Designing a nanobody against a Mucilaginibacter DUF1579 domain-containing protein

This site on a DUF1579 domain-containing protein from Mucilaginibacter poses a mixed chemical problem. Loops rich in carboxylates, which are costly to strip of water, lie beside strands bearing aromatic and aliphatic side chains, and a binder has to accommodate both.

Target sequence: MIIKKKPKPNPELKKLDKLVGIWNVSGEVCGQVSYSWMEGGFFLVQYVDLEGAKGLEFIGYDEEKGVLRSHYFDDDGKVLEYTYKINETDHIVSIDMPGIKGDFNGKYSNNGNTISGNWHWKQNGEELGYKAIFTKVHLS

Starting nanobody: QLQLVESGGGLVQAGGSMRLSCAASGTSDKSTIGWHRQAPGKQRELVAKIGRRSTYYDDSVKGRFTISRDNTKNTVYLQMNSLKVEDTAVYYCAAGEYSPIYELYWGQGTQVTVSS

In silico complex, binder last:
């Protein structure tokens, strides 16, 4: 008879706690994103409502690779994967899939209530990107 | 099939006005349409873009340029007022989703020259 231990969320997921809440997005793209913990604490759920993009993202911990990894389900039926590097100052998001490679380099400010950064990617030899500012909505 | 055709460029004196048009067929209602410009020796830069719910303007053109959309004609306009010599550039229409996931589609460009 085998007795299994009930799993606990990986401690790296605590780095995502500062994201919880609603954020207004401004700059070259605008809209709103929000983050909340799914029951159990294994996945942070991001709801995306940006101009030109609506979707649902589940951010978890990839035990095999040792990274924060997400799956994003967009309003065009695509499933995308991102990796996250989060610390006290940095908010870095990366995508590296066949035909898609890009990164967001963000910095926390205003006691963690602002993320300022830019997306960068290439398409057909063109360097593309946009600046975005995420501002946490107080009490919403 | 997505196609973009710019028109309306040319020569104008500083302080003058000009309207650029981008006839865009095959765009979806999720598409953002933007105007970019490239001056000699400079990188291409976003000037303005218009989506379903919002517009964006670069700080260098706020208050002088207005982007608008006529969905019945599938056309986006850039009204440029109070033109300056530094507005001289090739203006490109772009359409699509501004993201790493989807390609932006580009027109061929139209020259705008502002003389003093």
């Amino acid at each position: 008879m085998i007795i299994k231990k009930k799993p606990k969320p990986n401690p790296e997921l605590k780095k995502l706690d500062k994201l919880v809440g609603i954020w207004n997005v401004s700059g070259e793209v605008c809209g709103q994103v929000s983050y909340s913990w799914m029951e159990g604490g294994f996945f942070l759920v991001q709801y995306v409502d940006l101009e030109g993009a609506k979707g649902l993202e589940f951010i978890g911990y990839d035990e095999e690779k040792g990274v924060l990894r997400s799956h994003y389900f967009d309003d065009d039926g695509k499933v995308l994967e991102y990796t996250y590097k989060i610390n006290e100052t940095d908010h870095i998001v990366s995508i590296d899939m066949p035909g898609i490679k890009g990164d967001f380099n963000g910095k926390y400010s205003n006691n963690g209530n602002t993320i300022s950064g830019n997306w960068h990617w290439k398409q057909n030899g063109e360097e593309l990107g946009y600046k975005a500012i995420f501002t946490k909505v107080h009490l919403s | 099939q997505l196609q973009l055709v710019e028109s309306g460029g040319g020569l104008v004196q500083a302080g003058g006005s000009m309207r650029l048009s981008c006839a865009a067929s095959g765009t979806s209602d999720k598409s953002t349409i933007g105007w970019h410009r490239q001056a000699p020796g400079k990188q291409r830069e976003l000037v303005a873009k218009i989506g379903r719910r919002s517009t964006y303007y670069d700080d260098s053109v706020k208050g002088r340029f207005t982007i608008s959309r006529d969905n019945t004609k599938n056309t986006v306009y850039l009204q440029m007022n109070s033109l300056k010599v530094e507005d001289t550039a090739v203006y490109y229409c772009a359409a699509g989703e501004y993201s790493p996931i989807y390609e932006l589609y580009w027109g061929q460009g139209t020259q705008v020259t502002v003389s003093s």

All structures and binding outcomes here are computed predictions, and none comes from an assay. Numbering runs sequentially along each chain, without an antibody scheme. Edits are always in the binder, and each mutant is compared with the parent, the best design so far.

1. Y56L, in CDR2, is predicted to be deleterious. Binder Tyr56 rests against target Glu28, while the leucine mutant cannot be placed reliably on the target. A flat ring may suit this spot better than a branched side chain. Tyr56 stays.

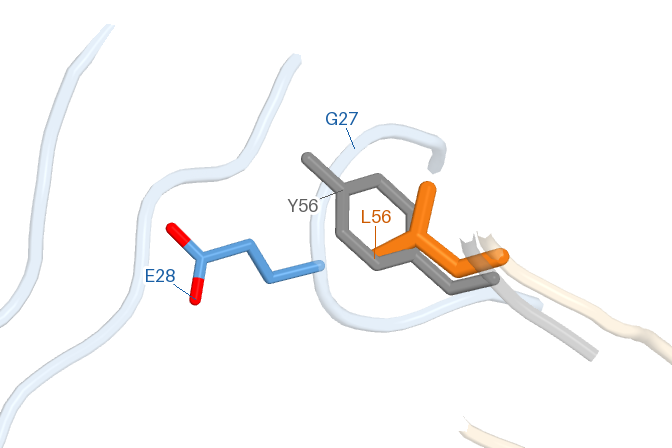
Y56L near target Gly27 and Glu28, with the old side chain gray, the new one orange and target residues blue. Each close-up shows one of several predicted models, with close polar atoms joined by dashes; the discussion ignores those that don't recur across predictions.

2. L104S, in CDR3, is predicted to be strongly deleterious. Binder Leu104 lies against target Leu128 and hydrogen-bonds through the backbone to target Gln123. Serine yields no dependable binding geometry, plausibly because a small polar group cannot replace that hydrophobic contact. The parent stands.

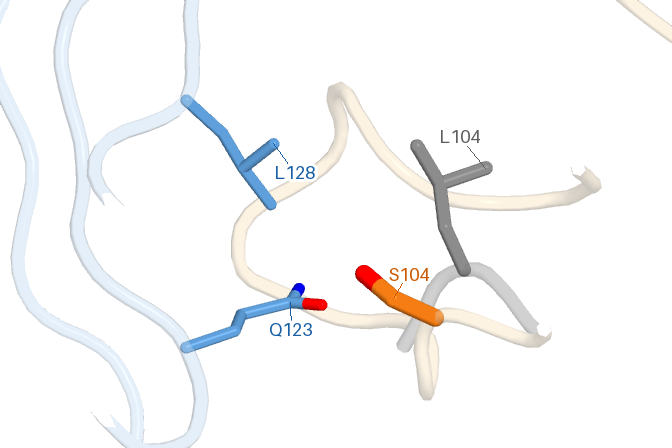
L104S laid onto the parent's pose, beside target Gln123 and Leu128.

3. R53I and S54K, both in CDR2, are together predicted to be deleterious. Binder Arg53 forms a salt bridge with target Asp49 and contacts Glu51, whereas binder Ser54 only grazes target Cys30 and Glu51. No convincing complex emerges for the mutant. Losing the charge pair is a possible cause, but the edits cannot be separated, and both are dropped.

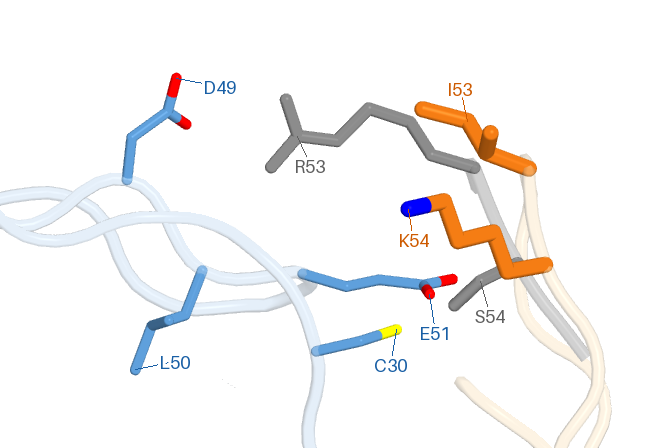
R53I and S54K with target Cys30, Asp49, Leu50 and Glu51.

4. I101V, in CDR3, is predicted to be beneficial. Isoleucine touches target Lys78 and Leu80, while valine keeps Lys78 and trades Leu80 for Ile100. Being one carbon smaller may let it settle more easily among these side chains. This mutant becomes the parent.

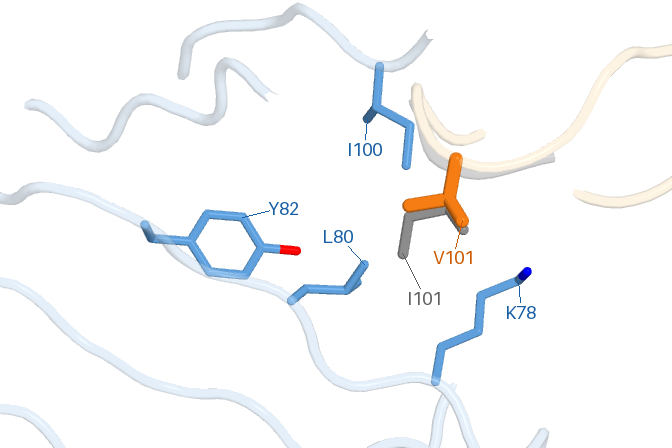
I101V among target Lys78, Leu80, Tyr82 and Ile100.

5. For E97R, in CDR3, the predicted effect is deleterious. Binder Glu97 sits near the like charge of target Asp76. Arginine forms salt bridges with target Asp74 and Asp75, bonds to the Gly52 backbone and touches Ala53 and Asp76. However, the nanobody shifts, losing contacts with target Cys30, Trp121 and Lys78. In this parent those losses may outweigh the better charge match, and the edit is left out.

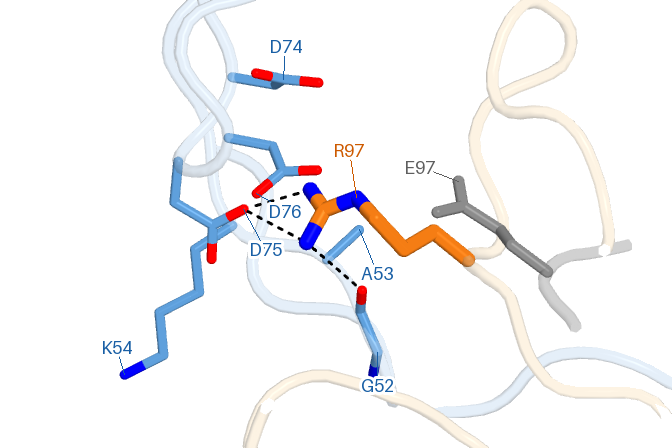
E97R with target Gly52, Ala53, Asp74, Asp75 and Asp76.

6. R52Q in CDR2 with P100G in CDR3 is predicted to be beneficial. Binder position 52 keeps its backbone hydrogen bond to target Glu51. Binder Pro100 lies against target Trp119 and Trp121, whereas glycine makes a backbone hydrogen bond to target Tyr82. The nanobody repositions, so its Tyr98 reaches target Ala53 and Tyr82 and its Glu97 moves away from target Asp76. Glycine's flexibility and free amide NH could allow this, though neither edit is tested alone. Both are carried forward.

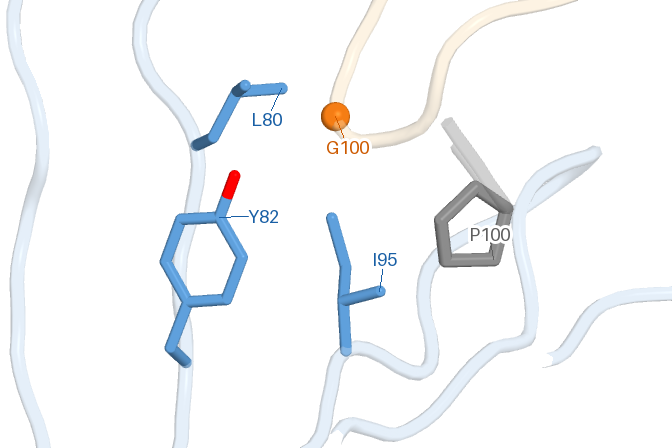
P100G near target Leu80, Tyr82 and Ile95, with the old binder laid onto the new pose.

7. R53F, in CDR2, is predicted to be strongly deleterious. Binder Arg53 now pairs with target Asp49 and hydrogen-bonds to the backbone of Asp49 and Leu50. A phenyl ring can do neither, and the mutant finds no reliable placement. This single edit suggests that arginine's polar contacts matter more than its bulk. Arg53 stays.

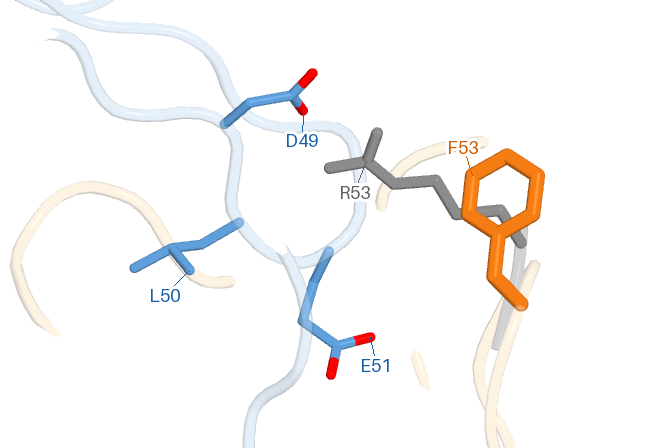
R53F beside target Asp49, Leu50 and Glu51.

8. E97R, repeated on the current parent, is predicted to be strongly beneficial. Binder Glu97 has no persistent partner here, while arginine forms salt bridges with target Asp75 and Asp76 and leans on Ala53. As the nanobody shifts, its Lys49 gains a salt bridge to target Glu28, although its Lys30 loses one to target Asp76. The parents of mutants 5 and 8 differ only by R52Q and P100G, so that pair apparently lets the interface accommodate arginine. The edit is kept.

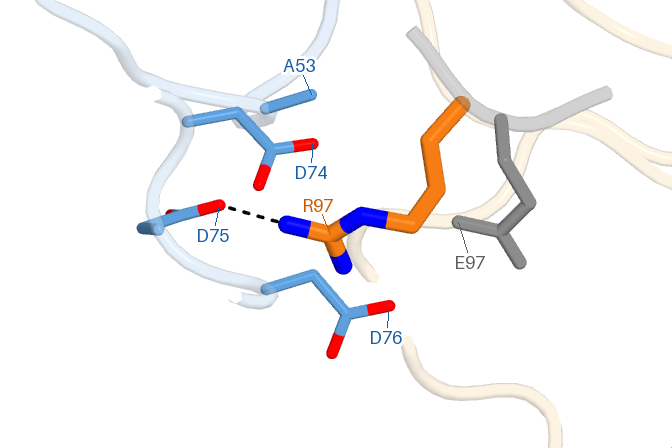
E97R near target Ala53, Asp74, Asp75 and Asp76, with the old binder laid onto the new pose.

9. Combining S99A and V101P in CDR3 is predicted to be strongly deleterious. Binder Ser99 touches target Tyr72 and makes a backbone hydrogen bond to Tyr82, but alanine meets Leu50 instead. Proline keeps valine's contacts with target Ile95, Trp119 and Trp121 and loses Ile100. Salt bridges to target Asp75 and Glu28 also disappear. Proline may distort the loop, though alanine could share the blame. Neither is retained.

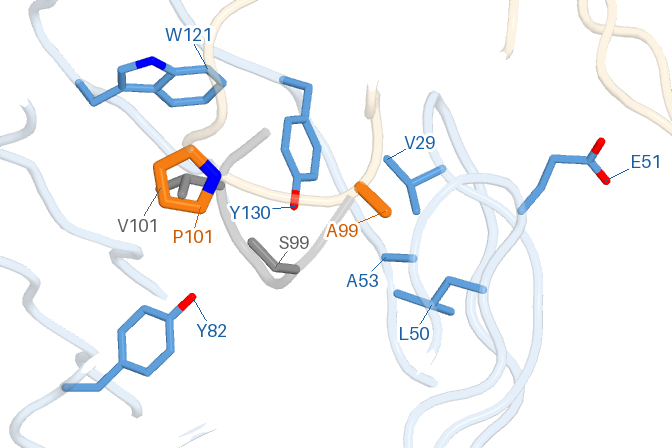
S99A and V101P with target Leu50, Tyr82, Trp121 and Tyr130.

10. K49R and S54N, in CDR2, are predicted to be deleterious as a pair. Binder Lys49 forms a salt bridge with target Glu28, which arginine only brushes. Asparagine exchanges serine's side-chain hydrogen bond to target Glu51 for one to the Glu28 backbone, and touches Cys30. Conserving charge and polarity does not conserve partners, and either exchange may be costly. The parent is unchanged.

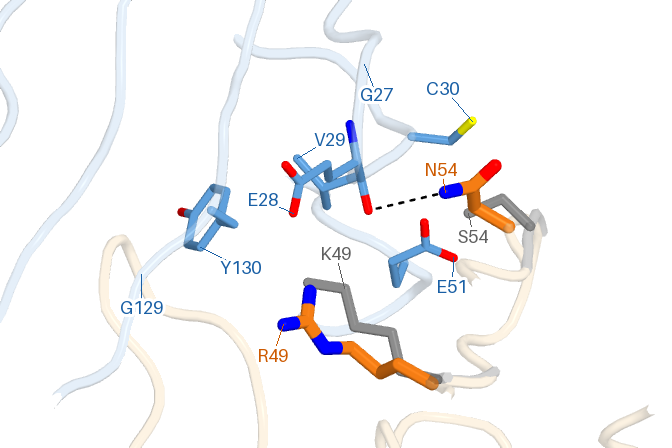
K49R and S54N around target Glu28, Cys30, Glu51 and Tyr130.

11. S28I in CDR1, with S99T and E103I in CDR3, is predicted to be neutral. Binder position 28 makes no lasting contact either way. Threonine keeps serine's contacts and adds target Asp74 and Leu80. Binder Glu103 pairs with target Lys78 and touches Gln123, whereas isoleucine meets target Ile100. Gains and losses may cancel, and the parent stays.

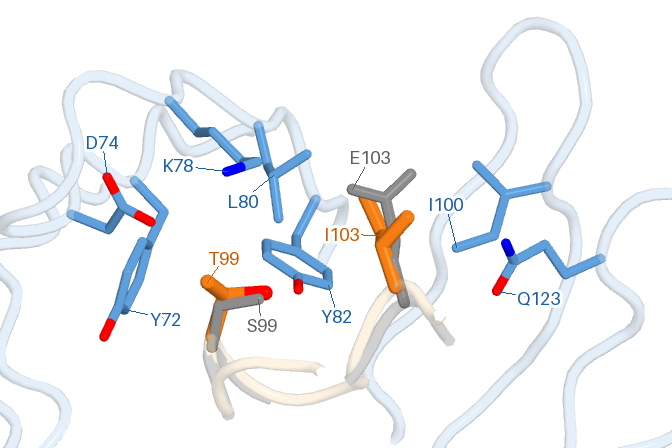
S99T and E103I with target Tyr72, Asp74, Lys78, Leu80 and Ile100.

12. S99T, Y102Q and E103I, all in CDR3, are predicted to be beneficial. Threonine again adds target Leu80, and isoleucine again reaches target Ile100. Binder Tyr102 touches target Trp121 and Tyr130, while glutamine keeps only Trp121. Binder Gly100 also gains a backbone hydrogen bond to target Trp119. Comparison with mutant 11 suggests that glutamine helps in this setting, but S28I is also absent, so the credit is uncertain. All three edits enter the parent.

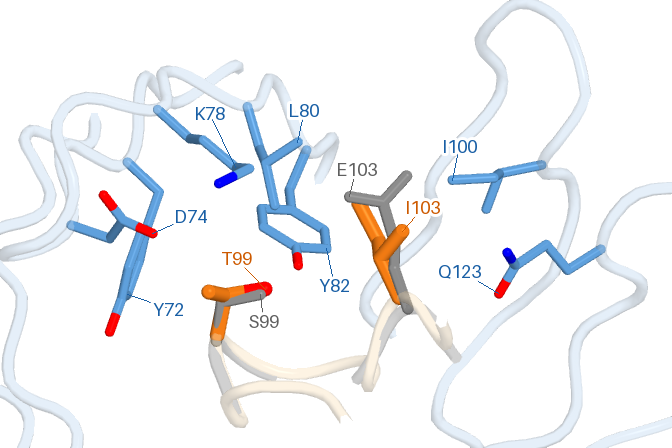
S99T and E103I among target Tyr72, Leu80, Tyr82, Ile100 and Gln123.

13. Q102N, in CDR3, is predicted to be strongly deleterious. Glutamine lies against target Trp121, whereas asparagine makes a backbone hydrogen bond to it. Nearby, binder Tyr98 loses target Leu50 and Glu51, and binder Thr99 moves from target Leu80 to Leu50. Removing one methylene seems to unsettle the surrounding loop, so Gln102 remains.

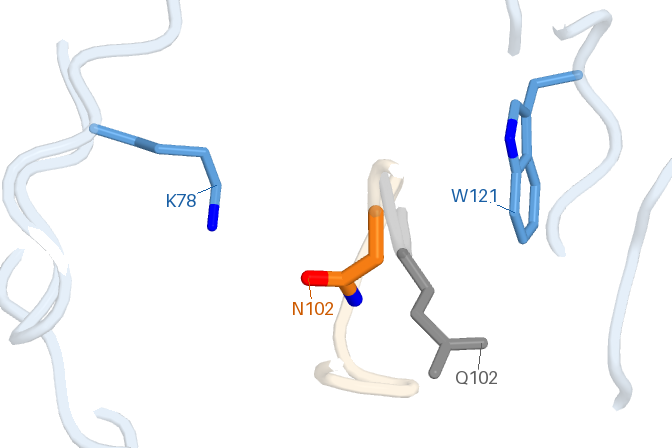
Q102N near target Lys78 and Trp121.

14. For Y56H, in CDR2, the prediction is neutral. Histidine rests on target Glu28 as tyrosine does. Taken with the leucine result, this suggests that a flat ring matters more than the phenol group specifically. The parent keeps tyrosine.

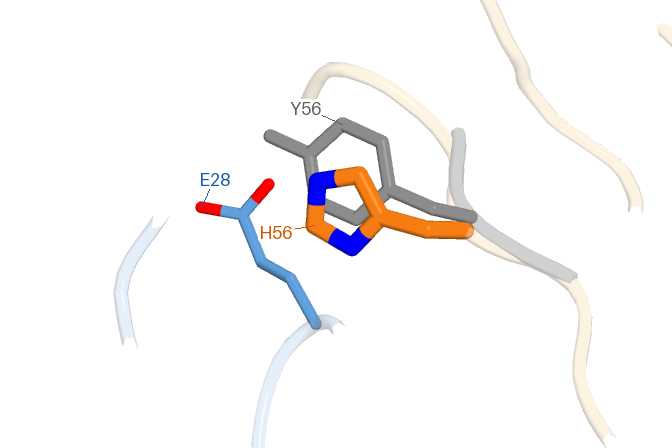
Y56H beside target Glu28.

15. Y56F in CDR2, with V101P and Q102Y in CDR3, is predicted to be strongly deleterious. Phenylalanine still touches target Glu28. Proline trades target Trp119 for Ile100, and the new tyrosine leaves target Trp121 for Asp74 and Leu80. The nanobody moves and loses its Lys30 and Lys49 salt bridges to target Asp75 and Glu28. Mutant 9 loses the same pairs, which casts suspicion on the shared proline without isolating it. None of these edits is kept.

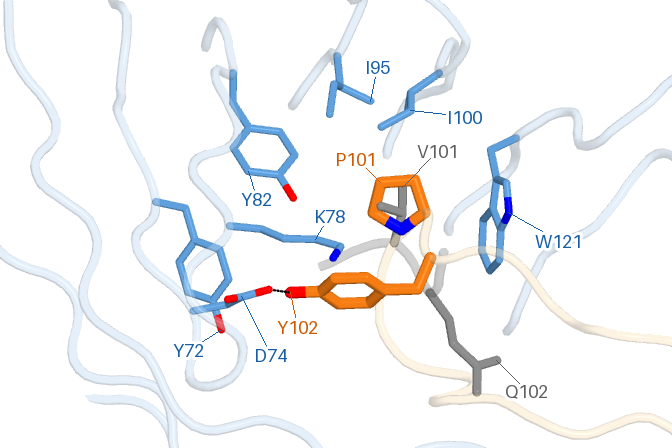
V101P and Q102Y with target Asp74, Ile95, Ile100 and Trp121.

16. G100A, in CDR3, is predicted to be strongly deleterious. Binder Gly100 makes backbone hydrogen bonds to target Trp119 and Tyr130, while alanine merely presses against Trp119. The salt bridge to target Glu28 is lost too. A methyl group probably blocks close approach or disfavors the loop's conformation, and glycine stays.

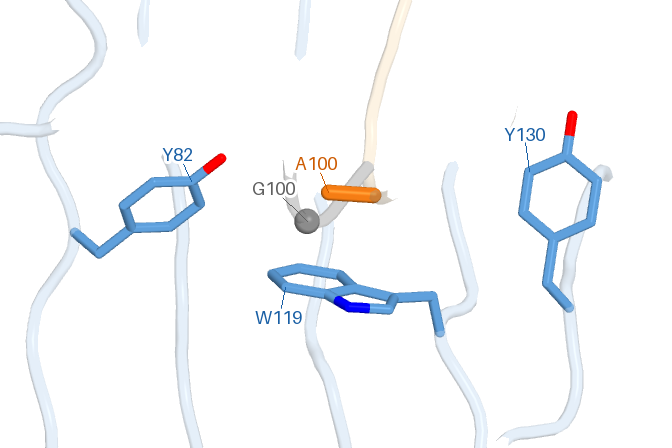
G100A among target Tyr82, Trp119 and Tyr130.

The best design overall is mutant 12, carrying R52Q, E97R, S99T, P100G, I101V, Y102Q and E103I. Together these edits are predicted to be strongly beneficial relative to the start, and the interface is modelled with confidence.

Final sequence: QLQLVESGGGLVQAGGSMRLSCAASGTSDKSTIGWHRQAPGKQRELVAKIGQRSTYYDDSVKGRFTISRDNTKNTVYLQMNSLKVEDTAVYYCAAGRYTGVQILYWGQGTQVTVSS

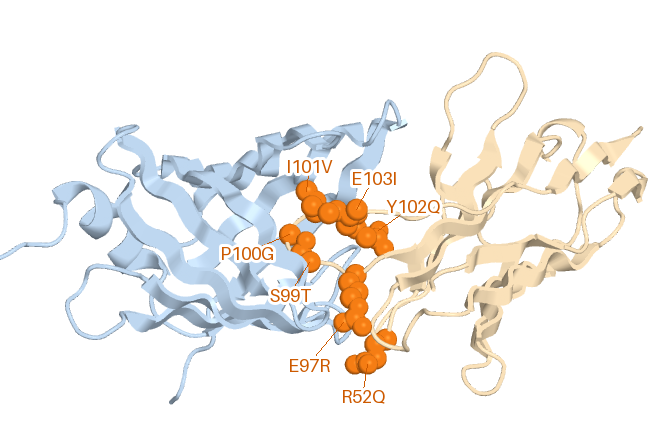
The final complex, with the target pale blue, the binder pale orange and side chains that differ from the start as orange spheres.

For the target's acidic residues, the predictions favor precisely placed positive charges: binder Arg53 against target Asp49, Arg97 against target Asp75 and Asp76, Lys30 against target Asp75, and Lys49 against target Glu28. Arg97 helps only once binder Gln52 and Gly100 are present. Binder Ser54 supplies a hydrogen bond to target Glu51, and binder position 56 does best with a ring, either tyrosine or histidine.

For the hydrophobic strands, the predictions favor a closely fitting CDR3. Binder Gly100 brings the backbone up to target Trp119 and Tyr130, the compact Val101 and longer Gln102 meet target Trp121, and Leu104 covers target Leu128. Binder Tyr98, Thr99 and Ile103 add packing, though their separate contributions are untested.

In the binder, the predictions argue against hydrophobic replacements for Arg53, leucine at 56, alanine at 100, asparagine at 102 and serine at 104. Less conclusively, because they are only tried in combination, the same goes for proline at 101, arginine at 49 and asparagine at 54.